# Tuning a minibinder against a flavodoxin-like protein

The target is a flavodoxin-like domain-containing protein from Intestinibaculum porci. The site is built largely from loops, some rich in aromatic side chains and others in threonine, serine and glycine.

Target sequence: MSKTIVTYFSATGTTRRVAEKLAQEKQTDILEIKPVIPYTNEDINWQDNESRANREGRDQVEVAMEPLDIRDYDDIYVGFPIWWYTAPRIIFSFFKTHDFSNKTVHLFATSGGSSIQRAQQDLSKAFPQVKIVDAKRY

Starting binder, a helical design of 65 residues: MEEELRRELEEELEEAREEGETLKVLALEAVRDMRFDGGNWAERKKRYGEDAKTIDNIIRDIFFE

A model of the two together, with the target as the first chain:
């Protein structure tokens, strides 16, 4: 039997709520993908082109994250808000710093309007060795 | 990368216009102006009057949650 976990990054709580519902429906464990330095409201201010989130995306920053233990899971759900049509840089850090060998990955994302397709393309291009099998926008 | 993001924004803007989503159209135009065309929110929001907060919230929902 494969073992499934839901993982997610959330800055404002919207993705957290979706991830919690998904984990409950599938009766799985859930873990938060956490940056070492949490985001503040000023960090995610779209009105400021020089806010942390805008700079991280523009400069493709490697965001430090608290490590997760996913070793015992075969199916990994990875959830995030869409930031500027793609995944937040912390998601790239998650894929770079953890071993996804022999695991399947399911992407999910939250947005009031943006598609998940570009995020899936960007992650697949950066990590062609990771088996990303689907992507769903809530 | 930046050309692809602009193209995706323009496609979403066209869809919003076709669906008659007036406030979303204004939100996407504001983002285009600020992200790609050198605009600033302080000047642009004067155009929106009482709708400025709603437009700001729509942008946050689309691009940051």

Each variant is made from the working design, the best so far, and compared with it. All structures and binding changes are predictions, not measurements.

## D56E + I62V + E65L

Binder D56 hydrogen-bonds to target W46 and Q47, the binder's I62 backbone bonds to target S111 and S114, and its terminal E65 grazes target T12. What do these replacements do to affinity?

Result: Predicted affinity holds steady. The binder shifts, putting V62 against target W84 and Y85, and L65 against target T12 and I44. The new contacts may simply offset lost ones.

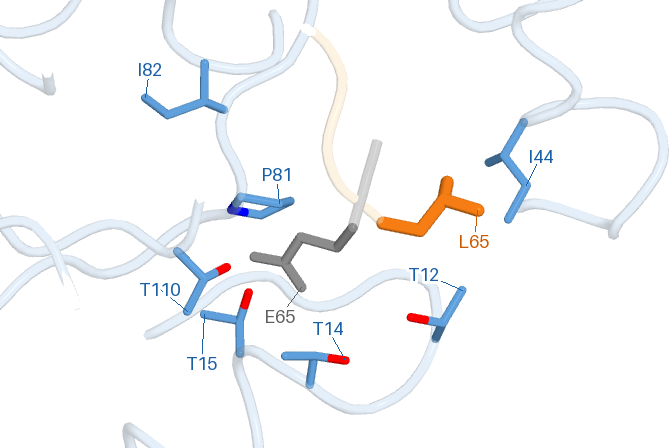
E65L near target T12 and I44, with the old side chain gray, the new one orange and target residues blue. Only one of the repeated predictions is pictured each time, with dashes for its possible hydrogen bonds; some don't hold up in repeat predictions, and the text doesn't count them.

## I59L + R60E + E65P

Binder I59 and R60 rest on target W46, while the binder's E65 makes little contact. Would this variant lose grip?

Result: No, its predicted grip stays about the same. In a shifted pose, binder L59 keeps the contact with target W46, E60 gives it up, and the P65 backbone bonds to target T12.

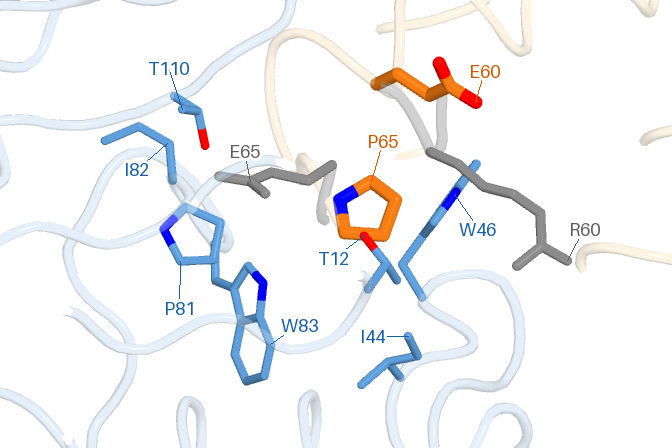
E65P and R60E, with target T12, W46 and W83.

## I59E + F63L + E65I

Binder I59 touches target W46, F63 lies against target W84 and Y85, and E65 is scarcely engaged. Is replacing them favourable or unfavourable?

Result: Neither; it looks neutral in the model. Binder E59 hydrogen-bonds to target W46 and Q47, and I65 settles against target T14, T110 and S111. Binder M34 loses its packing, perhaps cancelling those gains.

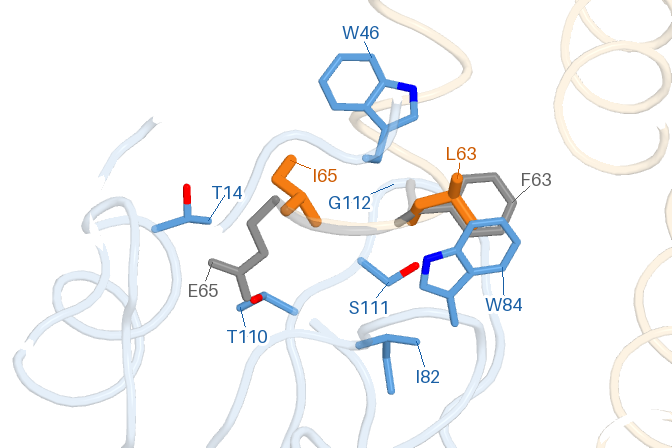
E65I and F63L, with target T14, W46, W84 and T110.

## L5F

Binder L5, in the first helix, only brushes target W84, Y85 and R118. What does phenylalanine here do to affinity?

Result: Nothing meaningful is predicted. The ring packs against target W84 and Y85, but binder R35 loses its contact with that tryptophan, suggesting an even trade.

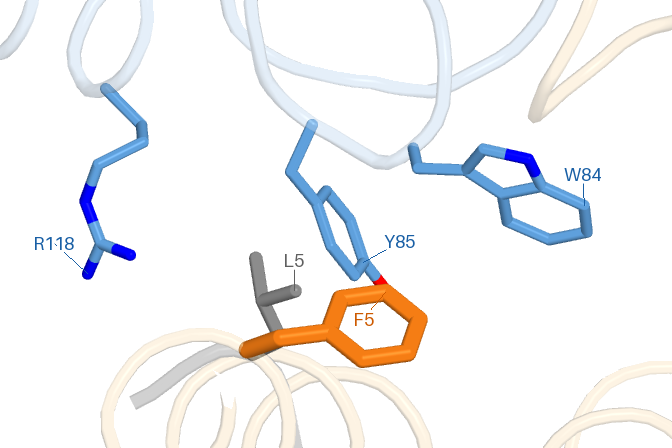
L5F beside target W84, Y85 and R118.

## D56T + I62V + E65I

Binder D56 bonds to target W46 and Q47, I62 meets target S111 and S114 through its backbone, and E65 sits loosely. Would these replacements loosen the grip?

Result: No, the modelled grip is about the same. The binder shifts, with V62 again on target W84 and Y85 and I65 on target T12 and I44. Binder T56 swaps hydrogen bonding for packing.

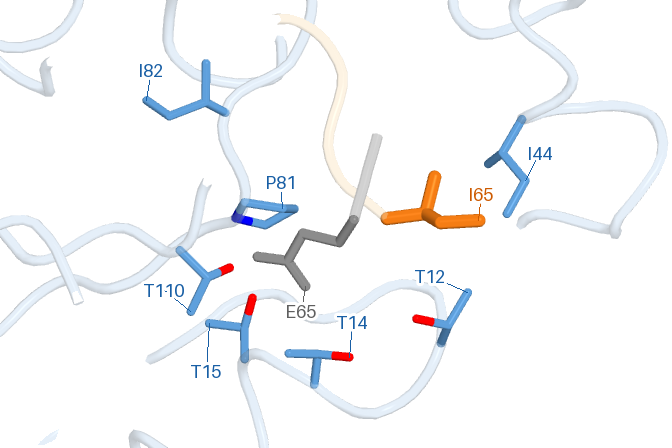
E65I near target T12, T14 and I44.

## E8K + M34L + R35Y

Binder E8 lies on target Y85 and forms a salt bridge with target R118. In the binder's second helix, M34 touches target W46 and Q47, and R35 touches target W84. Is this combination favourable or unfavourable?

Result: It is predicted to be unfavourable. No reliable bound arrangement emerges. Lysine might repel target R118, but the replacements cannot be judged separately.

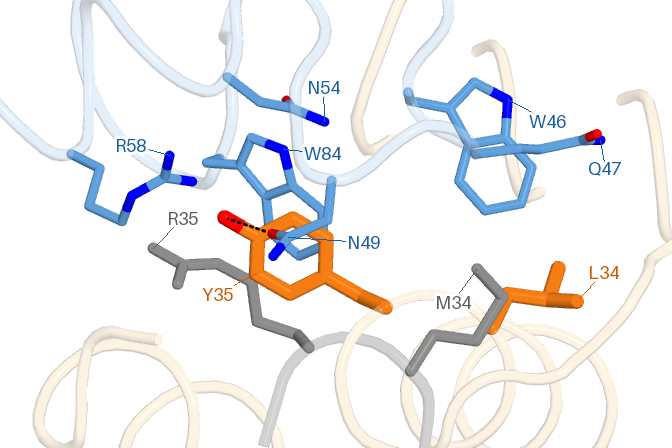
R35Y and M34L, with target W46, Q47 and W84.

## E8K + V31N + E65S

Binder E8 pairs with target R118, V31 rests on target W84, and E65 makes only glancing contact. What does this variant do to affinity?

Result: It lowers predicted affinity, and the binder's placement is uncertain. Charge reversal and a polar group beside a tryptophan are both plausible causes.

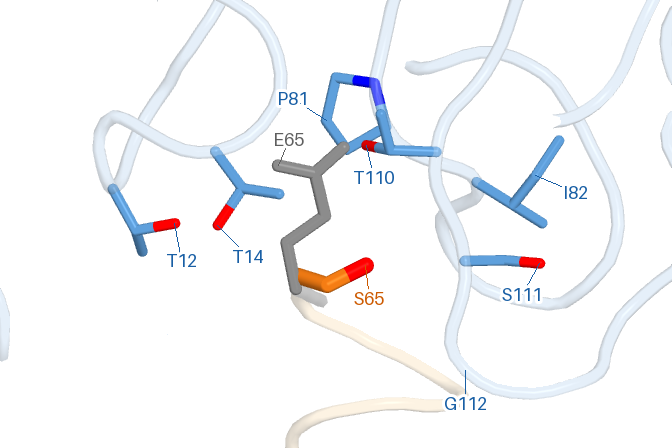
E65S near target T12, T110 and S111.

## E8V + L9E + F64L

Binder E8 and L9 both touch target Y85, while binder F64 nestles among target W46, W83 and W84. Would this variant lose grip?

Result: Yes, its grip is expected to loosen. The pose is too uncertain to read, though losing E8's salt bridge or disturbing the packing on aromatic rings could be responsible.

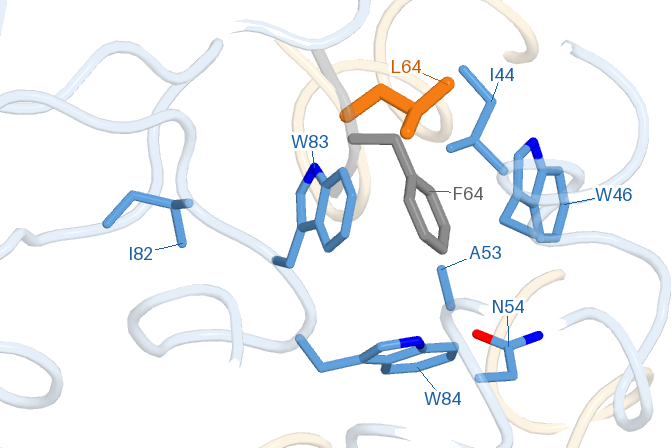
F64L among target W46, W83 and W84.

## E4K

Binder E4 forms a salt bridge with target R118. Is reversing its charge favourable or unfavourable?

Result: Neither; the prediction is neutral. Binder K4 pairs with target D122 instead, so this position seems able to find a partner with either charge.

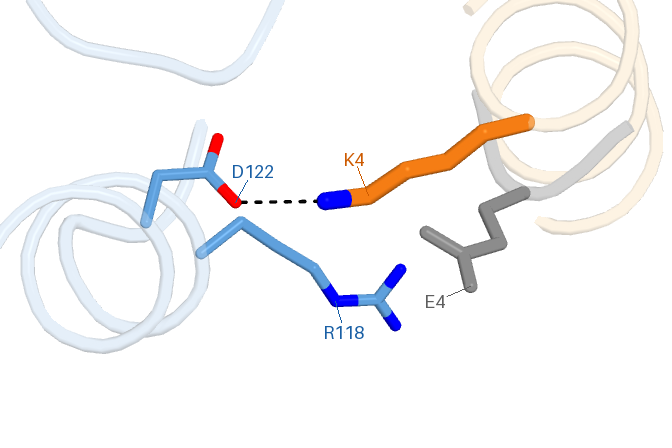
E4K with target R118 and D122.

## E65Q

Binder E65 skims target T12, T14, T15, P81, I82 and T110. What does turning its acid into an amide do to affinity?

Result: It raises predicted affinity greatly, and this becomes the working design. Binder Q65 packs against target T14, T110 and S111, hydrogen-bonding to T110 and the S111 backbone, while its own backbone bonds to target T12.

A neutral amide is probably easier to bury here than a charge, and it can donate hydrogen bonds. Isoleucine reaches the same residues in an earlier combination without benefit, which suggests the polar bonds matter.

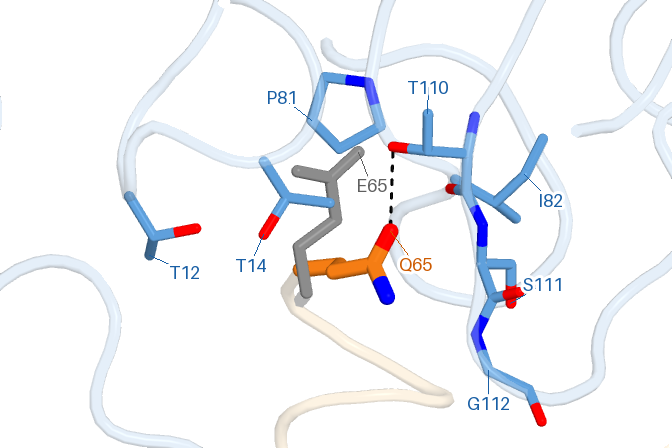
E65Q among target T12, T14, T110 and S111.

## E8D

Binder E8 lies across target Y85 and pairs with target R118. Would a shorter acid lose grip?

Result: Yes, the predicted grip loosens. Binder D8 keeps both interactions, so the contacts do not explain the loss. Glutamate's reach may allow better geometry.

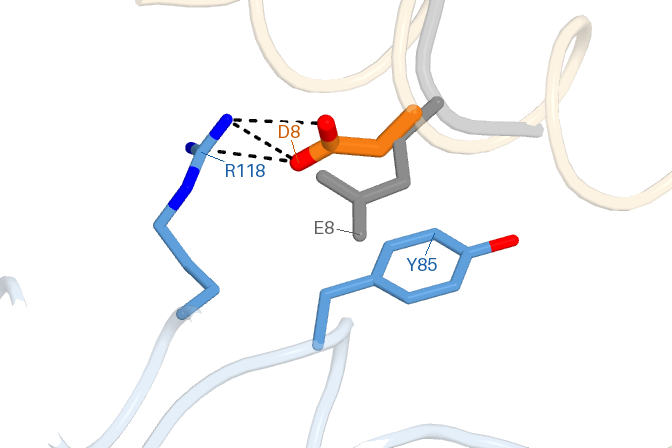
E8D beside target Y85 and R118.

## E12D + V31Y + R60S

Binder E12 hydrogen-bonds to target Y85, V31 now touches target W46 and W84, and R60 leans on target W46. Are these replacements favourable or unfavourable?

Result: Strongly unfavourable, by prediction. Binder D12 and Y31 keep their partners, but S60 nearly lets go, and binder R35 and F63 each lose an interaction with target W84. Tyrosine may crowd the tryptophans, though its effect is not isolated.

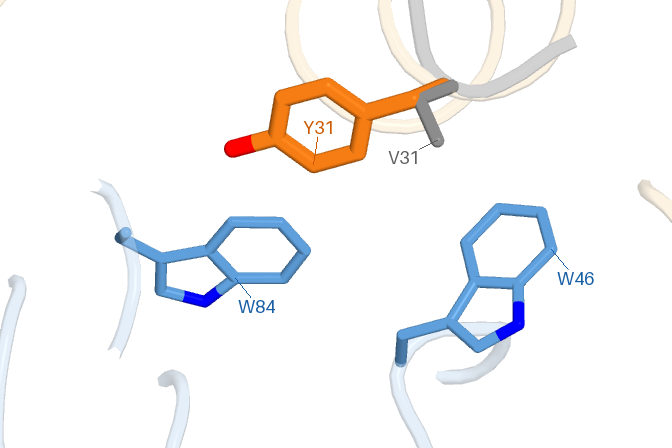
V31Y with target W46 and W84.

## R35F + W41F + I59A

Binder R35 touches target W84, while binder W41 and I59 both lie against target W46. What does this variant do to affinity?

Result: It lowers predicted affinity sharply. Binder F35 adds packing on target N49, but target W46 loses its contact with binder position 41 and its hydrogen bond from binder D56. The smaller side chains may leave that ring poorly covered.

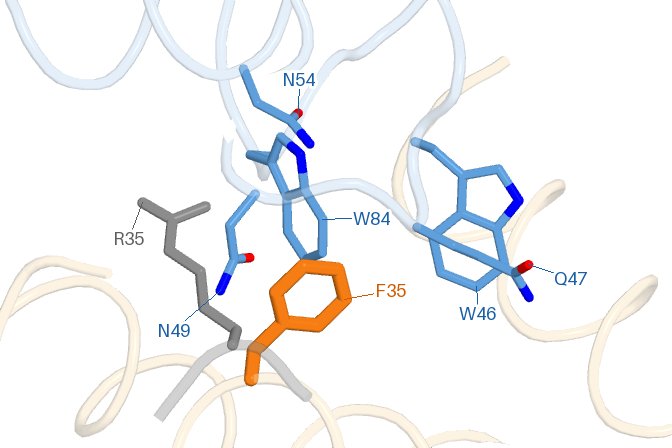
R35F near target N49, N54 and W84.

## A30S + M34I + I59V

Binder A30 grazes target W46, and binder M34 and I59 press against it. Would this variant lose grip?

Result: No, the predicted grip tightens greatly, and all three replacements join the working design. Binder I34 and V59 still contact target W46, and S30 stays peripheral, so the contacts offer no clear explanation. Compact branched side chains may fit the ring better.

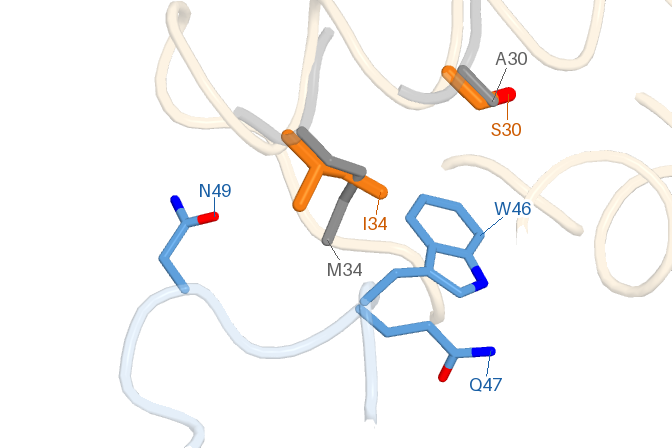
M34I and A30S, with target W46, Q47 and N49.

## E2M + I62L + F64M

Binder E2 hardly reaches target R58, and the I62 backbone bonds to target S111 and S114. Binder F64 contacts target W46, A53, N54, W83 and W84. Is this set favourable or unfavourable?

Result: It is predicted to be favourable and is carried forward. Binder M2 packs against target R58, L62 keeps the backbone bonds and adds target G113, and M64 fits among target I44, A53, W83 and W84. The gain may come from better packing at any of these places.

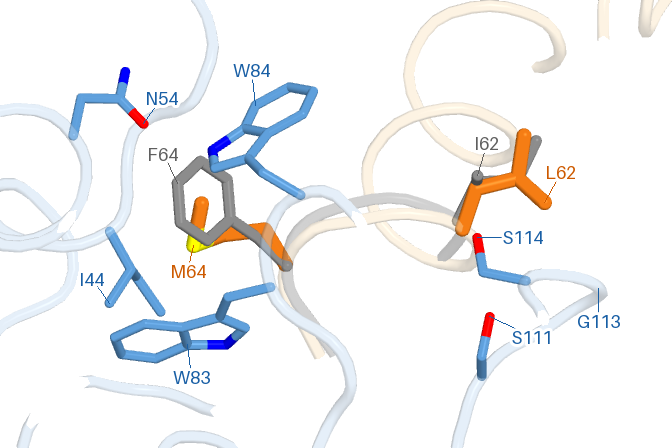
F64M and I62L, with target I44, W83, W84 and G113.

## L28T

Binder L28, in the second helix, has no lasting contact with the target. What does threonine here do to affinity?

Result: Predicted affinity drops steeply. Binder T28 also stays clear of the target, yet binder Q65 loses its bond to the target's S111 backbone. A smaller, polar residue less suited to helices may disturb the binder's own fold.

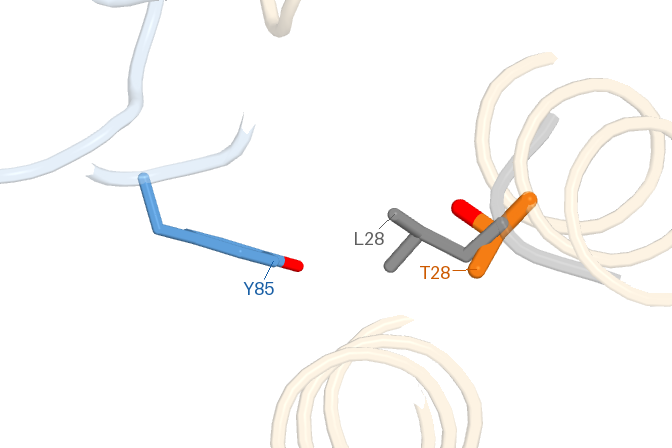
L28T with target Y85.

## L5F + E8Q + R60K

Binder L5 now packs against target W84 and Y85, E8 pairs with target R118, and R60 rests on target W46. Would this variant lose grip?

Result: Yes, the modelled grip loosens greatly. Binder F5 and K60 keep their partners, but Q8 lacks the salt bridge, and binder M2 leaves target R58. Since L5F alone is neutral in the starting design, the lost charge is a likely contributor.

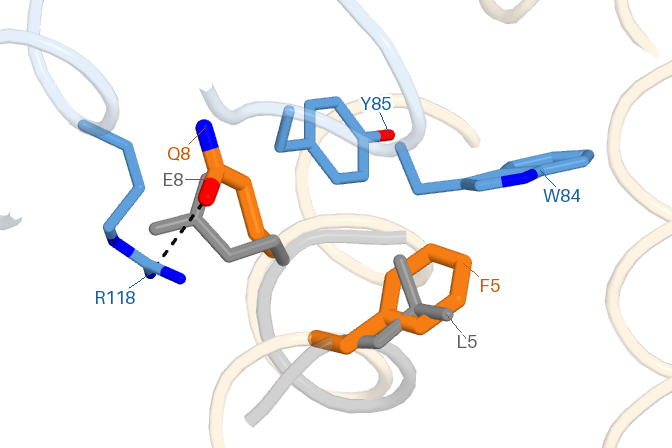
L5F and E8Q beside target W84, Y85 and R118.

## The final design

The best design carries E2M + A30S + M34I + I59V + I62L + F64M + E65Q. It is predicted to bind far better than the start, with a confidently modelled interface.

Final sequence: MMEELRRELEEELEEAREEGETLKVLALESVRDIRFDGGNWAERKKRYGEDAKTIDNIVRDLFMQ

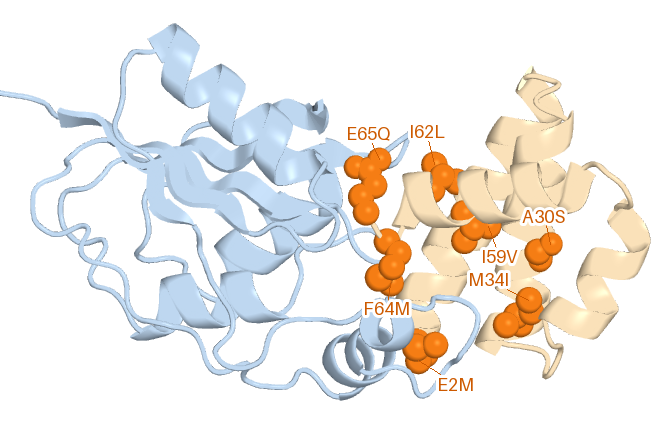
The final complex, with the target pale blue, the binder pale orange and changed side chains as orange spheres.

## What this target wants

The predictions favor close packing around target W46, W83, W84 and Y85. The binder supplies compact branched residues at 31, 34 and 59, tryptophan at 41, and hydrophobic side chains at 63 and 64, though most of this evidence comes from combined replacements.

Two polar preferences rest on single replacements. Binder position 65 does best with glutamine, hydrogen-bonded to target T110 and S111, while the binder's backbone at 61 and 62 holds the adjoining loop. Binder position 8 does best with glutamate facing target R118, and every variant that alters it fares worse. Binder position 4 accepts either charge.

The predictions argue against shortening the binder's E8 or swapping its L28 for threonine, even though that leucine lies outside the interface. More tentatively, they discourage bulky or polar residues at binder position 31 and shrinking binder W41 and position 59 together.